# Nanobody variants against ribosomal protein uL29

An arginine stands beside a leucine-rich helical surface on large ribosomal subunit protein uL29 from Caldisphaera, offering a nanobody a positive charge next to a nonpolar patch. All structures and changes in binding described here come from computation, with no measurement behind them.

Target sequence: MRHRKKRWKKVGKYKVKTAELRKMQREELEKTLKDTLSELSVLRHKSFTGSLDNPARIRQLRKNVARILTILNESKSR

Starting nanobody: EVQLVESGGGLVQPGGSLRLSCAASGFSLNDFYIIGWVRRAPGKGEELVARIIPLVDWTYYADSVKGRFTISADISKNTAYLQMNSLRVEDTAVYYCARARVSGSVFDPFDIWGQGTLVTVSS

This is the structural model for those sequences.
Amino acid sequence: MRHRKKRWKKVGKYKVKTAELRKMQREELEKTLKDTLSELSVLRHKSFTGSLDNPARIRQLRKNVARILTILNESKSR
Amino acid sequence: EVQLVESGGGLVQPGGSLRLSCAASGFSLNDFYIIGWVRRAPGKGEELVARIIPLVDWTYYADSVKGRFTISADISKNTAYLQMNSLRVEDTAVYYCARARVSGSVFDPFDIWGQGTLVTVSS
Repeated sequence: MRHRKKRWKKVGKYKVKTAELRKMQREELEKTLKDTLSELSVLRHKSFTGSLDNPARIRQLRKNVARILTILNESKSR
Repeated sequence: EVQLVESGGGLVQPGGSLRLSCAASGFSLNDFYIIGWVRRAPGKGEELVARIIPLVDWTYYADSVKGRFTISADISKNTAYLQMNSLRVEDTAVYYCARARVSGSVFDPFDIWGQGTLVTVSS
């Protein structure tokens, strides 16, 4: 089995390098995007209610979303 | 009530510039939404010009406008902008601002549209 599924399980970490994302299949990228958006939503809610404030993680997730979207758009034209 | 209101259209000479505004109400740009600019030229279909997800500072541009147009957002004013530089006659169109949700399907259809603002590029 290729390492794609094991690698995408780690996308919930703070930083995901662009090189790792470019190796993923489109389905993996879309799932990674969905998981990243879900975590970002939870953390933003916790920050808003004062339960947890983790601005570094929120910034990293926002950057990760942008990276994934950029790669998805690149592969669309091919 | 959820609304998008465009402004800033008008008549401009080739090579000129215009800045379109898209004021949002009833929802926040600091959330999981896409704001897009779509144009409809006479005798042509709709063309997606640019998209922004303000929450994550992500942008996309059609090849026809890349390098000339810039989409941006000011979350404190709940407003998106389209700066149009080096305008050409073929940029003449009605420009619509539109919203979509960002979901697990990356580019959901636009669900809210403004009424449009006319941009005419003519000598």

Numbering runs sequentially along each chain, without an antibody scheme. The arginine, target R44, meets the binder's CDR1 and CDR2, while CDR3 lies against target L33, L37 and L69. Each candidate is compared with the parent sequence, the best design so far, and every replacement is in the binder.

## Candidate 1: D31W and F32W

In CDR1, D31 forms a salt bridge with target R44, and F32 rests against target L37, L40 and S41. With tryptophan at both positions, the candidate ranks far worse. It has no reliable modelled pose; lost charge and added bulk are both plausible causes.

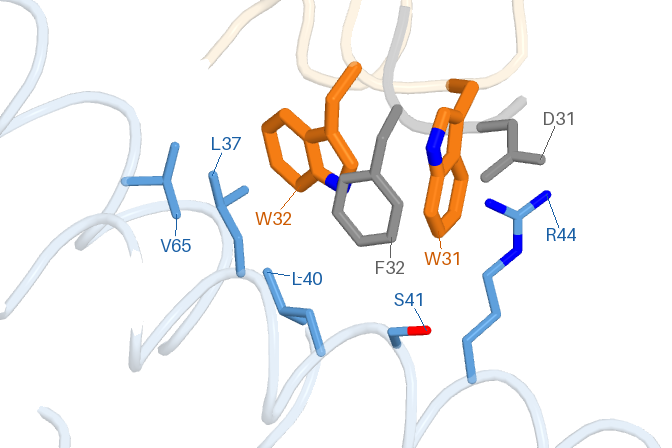
D31W and F32W near target L37, L40, S41 and R44, with old side chains gray, new ones orange and target residues blue. Each close-up shows one of several predicted models, with close polar atoms joined by dashes; the discussion ignores those that don't recur across predictions.

## Candidate 2: F32L and R51Y

Leucine replaces the F32 ring beside target L37, L40 and S41, and tyrosine replaces CDR2's R51, which sits near the like charge of target K76. The pair ranks far worse, and its placement is uncertain. Any relief of repulsion may be outweighed by losing the ring.

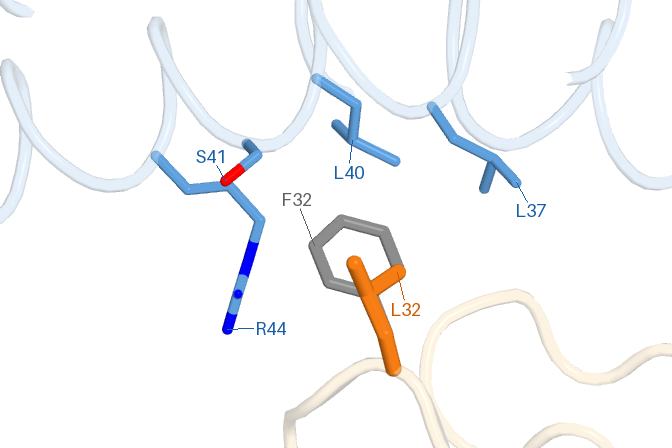
F32L, laid onto the parent's pose, with target L37, L40 and S41.

## Candidate 3: L29I and V106Y

L29 in CDR1 has no steady target contact, whereas V106 in CDR3 touches target L33 and L69. This candidate ranks better and becomes the parent sequence. I29 also lacks a steady partner, and Y106 keeps only target L69, so the contacts do not explain the gain.

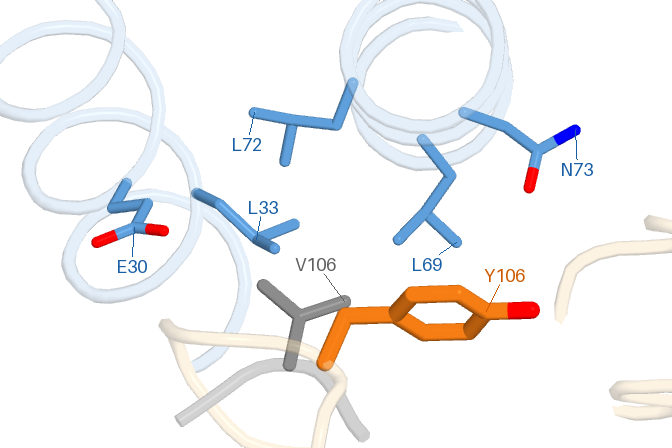
V106Y beside target L33, L69 and N73.

## Candidate 4: F32L and Y106F

F32, on target L37, L40 and S41, again becomes leucine, while Y106, on target L69, loses its hydroxyl. The result ranks worse. F106 reaches target L69, L72 and N73, but L32 retains only L37. Thinner packing at position 32 is the likelier cost, though neither replacement is tested alone.

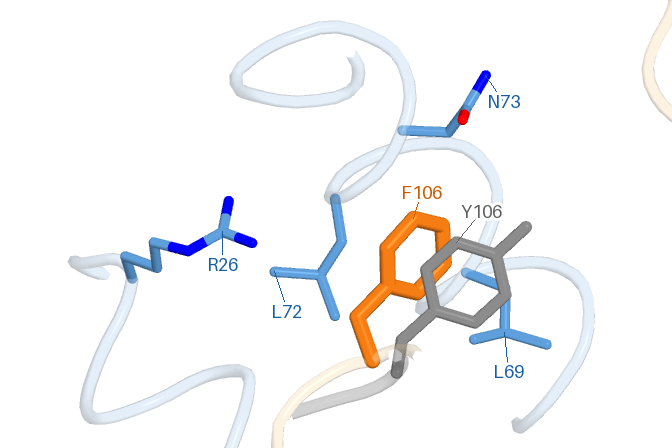
Y106F with target L69, L72 and N73.

## Candidate 5: D31A and F32V

Alanine removes the D31 charge that pairs with target R44, and valine shortens the side chain lying across target L37, L40 and S41. Together they rank far worse, leaving no dependable pose. These small side chains probably cannot stand in for a salt bridge and a broad ring.

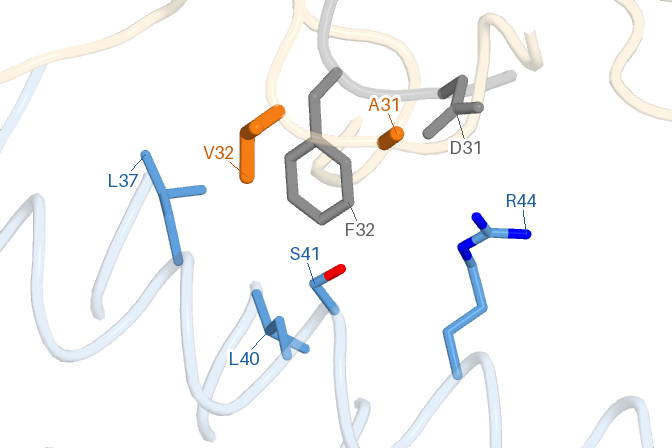
D31A and F32V facing target L37, L40, S41 and R44.

## Candidate 6: D31T and V102A

D31, the partner of target R44, becomes threonine, and CDR3's V102, which touches target L37, becomes alanine. The candidate ranks far worse and cannot be placed with confidence. Threonine is uncharged and alanine offers less nonpolar surface, so either could contribute.

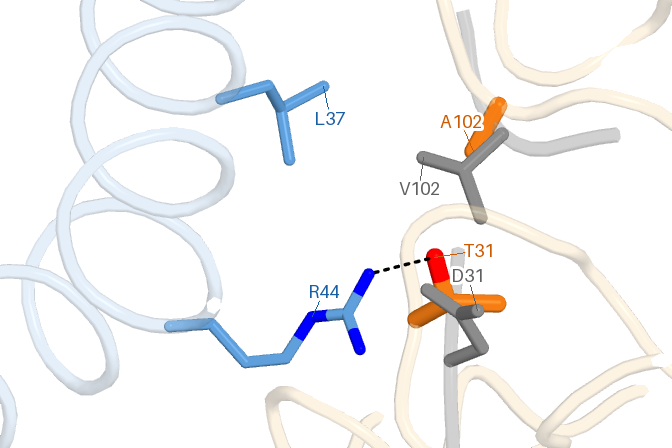
D31T and V102A with target R44 and L37.

## Candidate 7: V56W and G104H

V56 in CDR2 nestles against target R62 and V65, while G104 in CDR3 grazes target E30, L33, K34 and L37. Enlarging both gives a design that ranks far worse. Its contacts are unresolved, but crowding at either position is a reasonable guess.

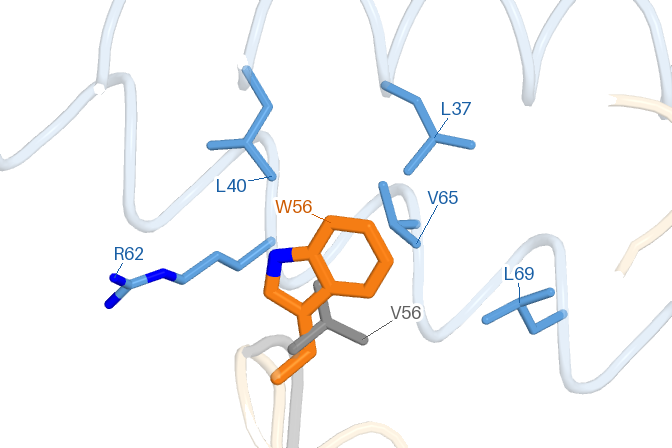
V56W, overlaid on the parent's pose, near target R62 and V65.

## Candidate 8: N30S and V56A

N30 in CDR1 makes a backbone hydrogen bond to target R44, and V56 contacts target R62 and V65. With both shortened, the nanobody ranks far worse. No trustworthy pose emerges. Serine could in principle keep a backbone bond, which casts some suspicion on lost packing at position 56.

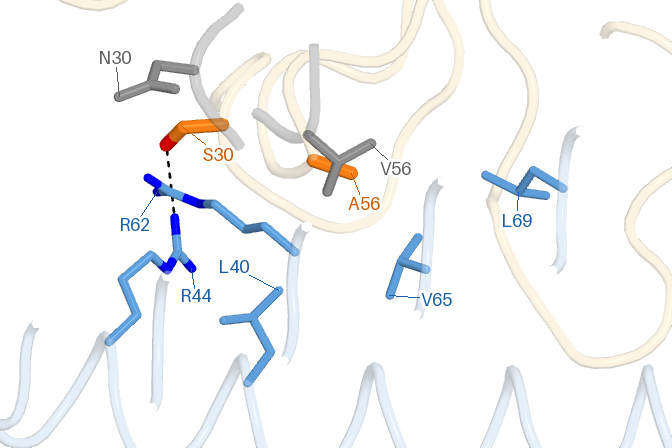
N30S and V56A among target R44, R62 and V65.

## Candidate 9: V56Y and Y106N

Tyrosine takes the place of V56 against target R62 and V65, and asparagine that of Y106 against target L69. This combination ranks far worse, with no clear binding arrangement. A ring may fit poorly at position 56, although the effect of N106 cannot be separated.

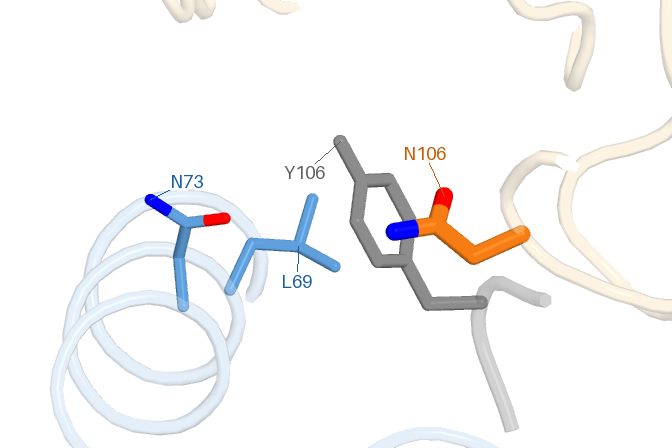
Y106N, set on the parent's pose, beside target L69 and N73.

## Candidate 10: F32I and R51L

F32 covers target L37, L40 and S41, and R51 lies close to target K76. When both become aliphatic, the design ranks far worse. The model settles on no convincing pose; branched isoleucine may be a poor substitute for the flat ring.

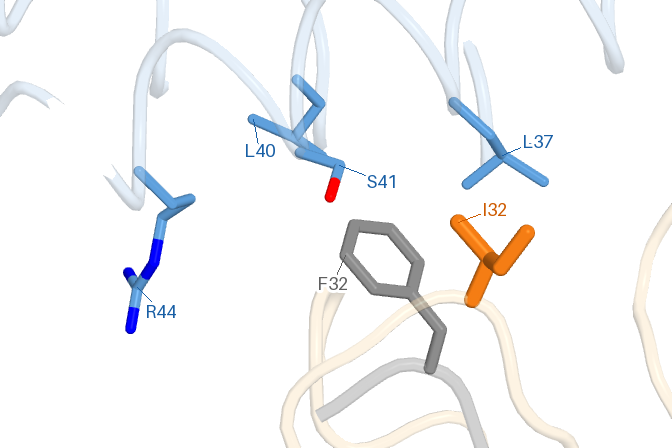
F32I against target L37, L40 and S41.

## Candidate 11: I53M and Y106K

I53 in CDR2 only brushes target L69, on which Y106 rests. The candidate ranks better, and both replacements carry forward. M53 lightly reaches target L37, V65 and L69, K106 has no steady contact, and binder V56 gains target A66. Flexible methionine may suit this nonpolar patch, and a ring at position 106 appears dispensable.

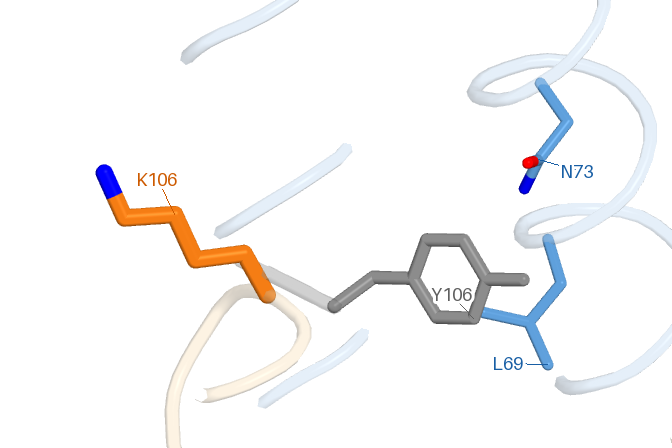
Y106K near target L69 and N73.

## Candidate 12: L55M and W58M

In CDR2, L55 leans on target R44 and makes a backbone hydrogen bond to target R62. W58 spans target A66, L69 and N73 and hydrogen-bonds to T70. Methionine at both ranks far worse, without a reliable pose. It has neither tryptophan's broad face nor its ring NH donor, which may account for the drop.

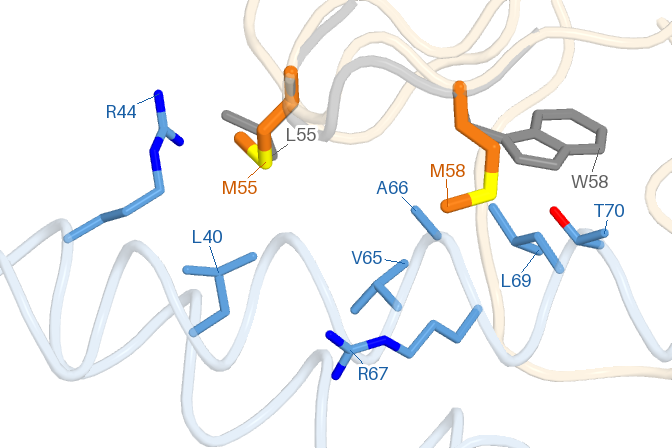
L55M and W58M, placed on the parent's pose, with target R44, A66, L69 and T70.

## Candidate 13: V102W and S105F

Within CDR3, V102 contacts target L37 and S105 just skims target E30. The doubly aromatic variant ranks far worse. Its position is uncertain, but the loop may lack room for the rings, and phenylalanine is an unlikely partner for glutamate.

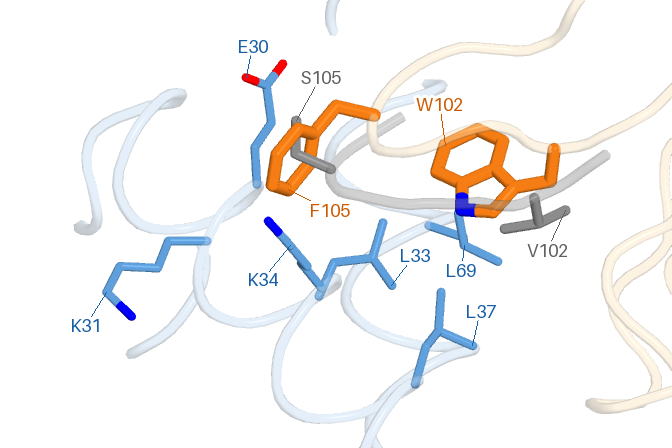
V102W and S105F near target E30, K34 and L37.

## Candidate 14: N30D and M53F

N30 holds target R44 through a backbone hydrogen bond, and M53 makes glancing contact with target L37, V65 and L69. This pair ranks better, giving a new parent sequence. D30 keeps the bond and adds a salt bridge to R44, F53 sits firmly against those nonpolar residues, and binder W58 gains packing with target T70. Charge pairing and fuller burial probably both help, in unknown shares.

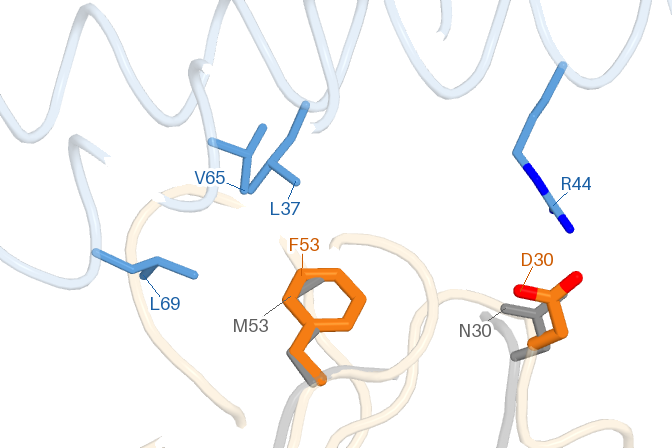
N30D and M53F with target R44, L37, V65 and L69.

## Candidate 15: D30E and F32N

D30, with its salt bridge and backbone bond to target R44, grows longer, while F32, on target L37, L40 and S41, turns polar. The design ranks far worse. E30 bridges to target R44 and R62 but loses the backbone bond; N32 touches only target L37, hydrogen-bonding to its backbone. Binder S105 gains a hydrogen bond to target E30, yet L55 slips off target R44, and W58 loses target A66 and its bond to T70. The new polar contacts apparently cannot repay the disturbed packing.

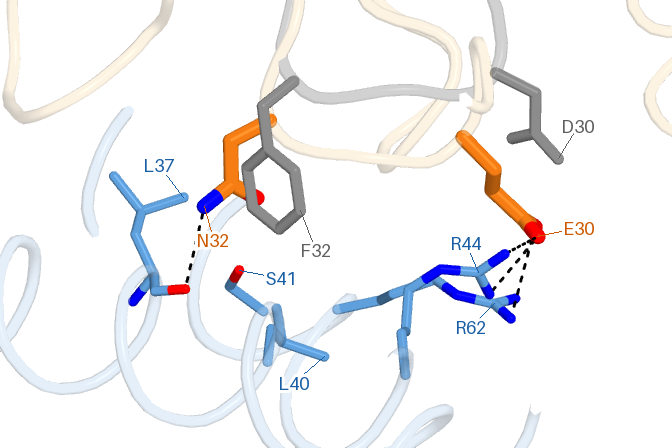
D30E and F32N beside target L37, S41, R44 and R62.

## Candidate 16: F32M and G104L

Methionine replaces F32 over target L37, L40 and S41, and leucine replaces G104, which scarcely reaches L37. This version ranks far worse. M32 keeps only target L37, L104 meets target L37 and S38, and packing is lost between W58 and target T70 and between S105 and target E30. The missing ring, a displaced CDR3 or both may be responsible.

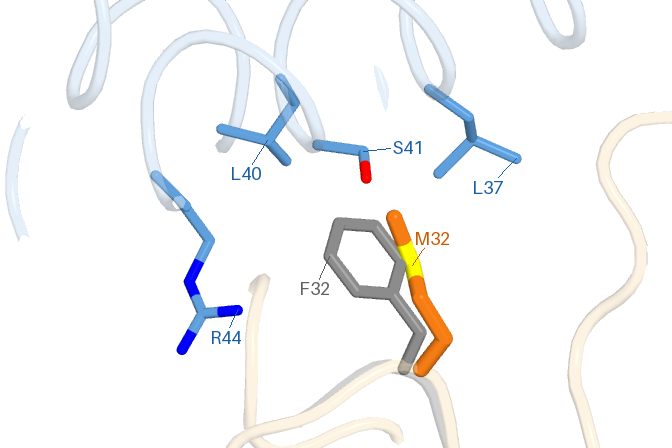
F32M over target L37, L40 and S41.

## Candidate 17: L55D and G104S

L55 lies against target R44 with a backbone bond to target R62, and G104 grazes target L37. The candidate ranks far worse. D55 nevertheless keeps those contacts and adds salt bridges to both arginines, while S104 touches target K34. The contacts do not explain the loss; stripping water from aspartate or restricting the glycine's backbone might.

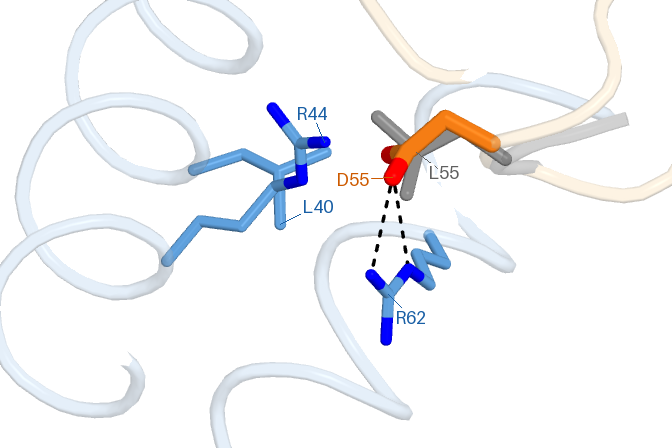
L55D with target L40, R44 and R62.

## Candidate 18: L55R and G104H

Arginine replaces L55 beside target R44 and R62, and histidine replaces G104 at the edge of target L37. The outcome is a far worse ranking and no credible pose. Repulsion between arginines is possible, but both charges at position 55 fare badly, and each comes with the loss of G104.

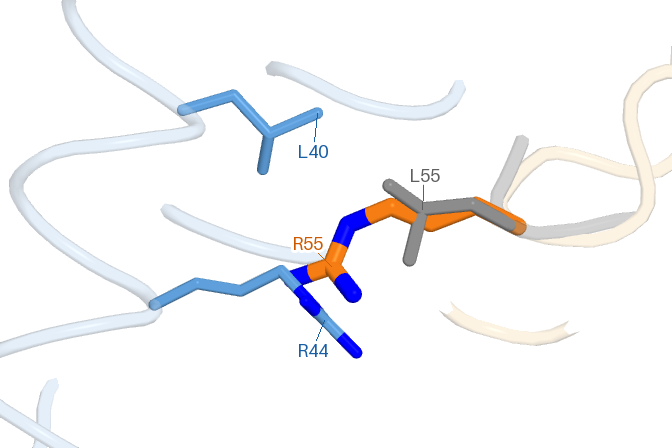
L55R, superposed on the parent's pose, near target L40 and R44.

## What this target wants from a binder

The best design is candidate 14, which carries L29I, N30D, I53F and V106K relative to the start. It ranks far better than the start in predicted binding, and its modelled interface is moderately confident.

Final nanobody: EVQLVESGGGLVQPGGSLRLSCAASGFSIDDFYIIGWVRRAPGKGEELVARIFPLVDWTYYADSVKGRFTISADISKNTAYLQMNSLRVEDTAVYYCARARVSGSKFDPFDIWGQGTLVTVSS

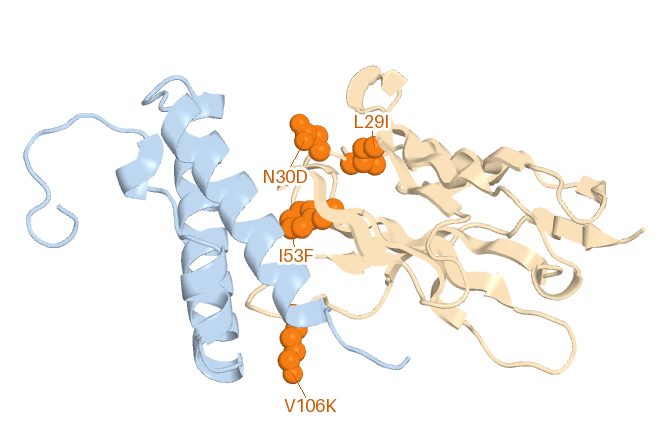
The whole final complex, with the target pale blue, the binder pale orange and side chains that differ from the start as orange spheres.

The predictions favor aspartates at binder positions 30 and 31 to pair with target R44, and aromatic rings over the nonpolar surface. F32 covers target L37, L40 and S41, F53 lies on target L37, V65 and L69, and W58 spans target A66, L69, T70 and N73 with a hydrogen bond to T70.

Around these, the favored side chains are modest and aliphatic: L55 against target R44, V56 against target R62 and V65, and V102 against target L37, with glycine kept at 104. Binder R51 and Y60 meet target N73, S105 meets target E30, and F107 rests on target L69. Position 106 appears to need no steady contact.

Because replacements come in pairs, these preferences are inferences. The predictions most consistently disfavor replacing F32. They also weigh against removing the D31 charge, resizing V56 or V102, and charging position 55 while enlarging G104, even when new salt bridges form.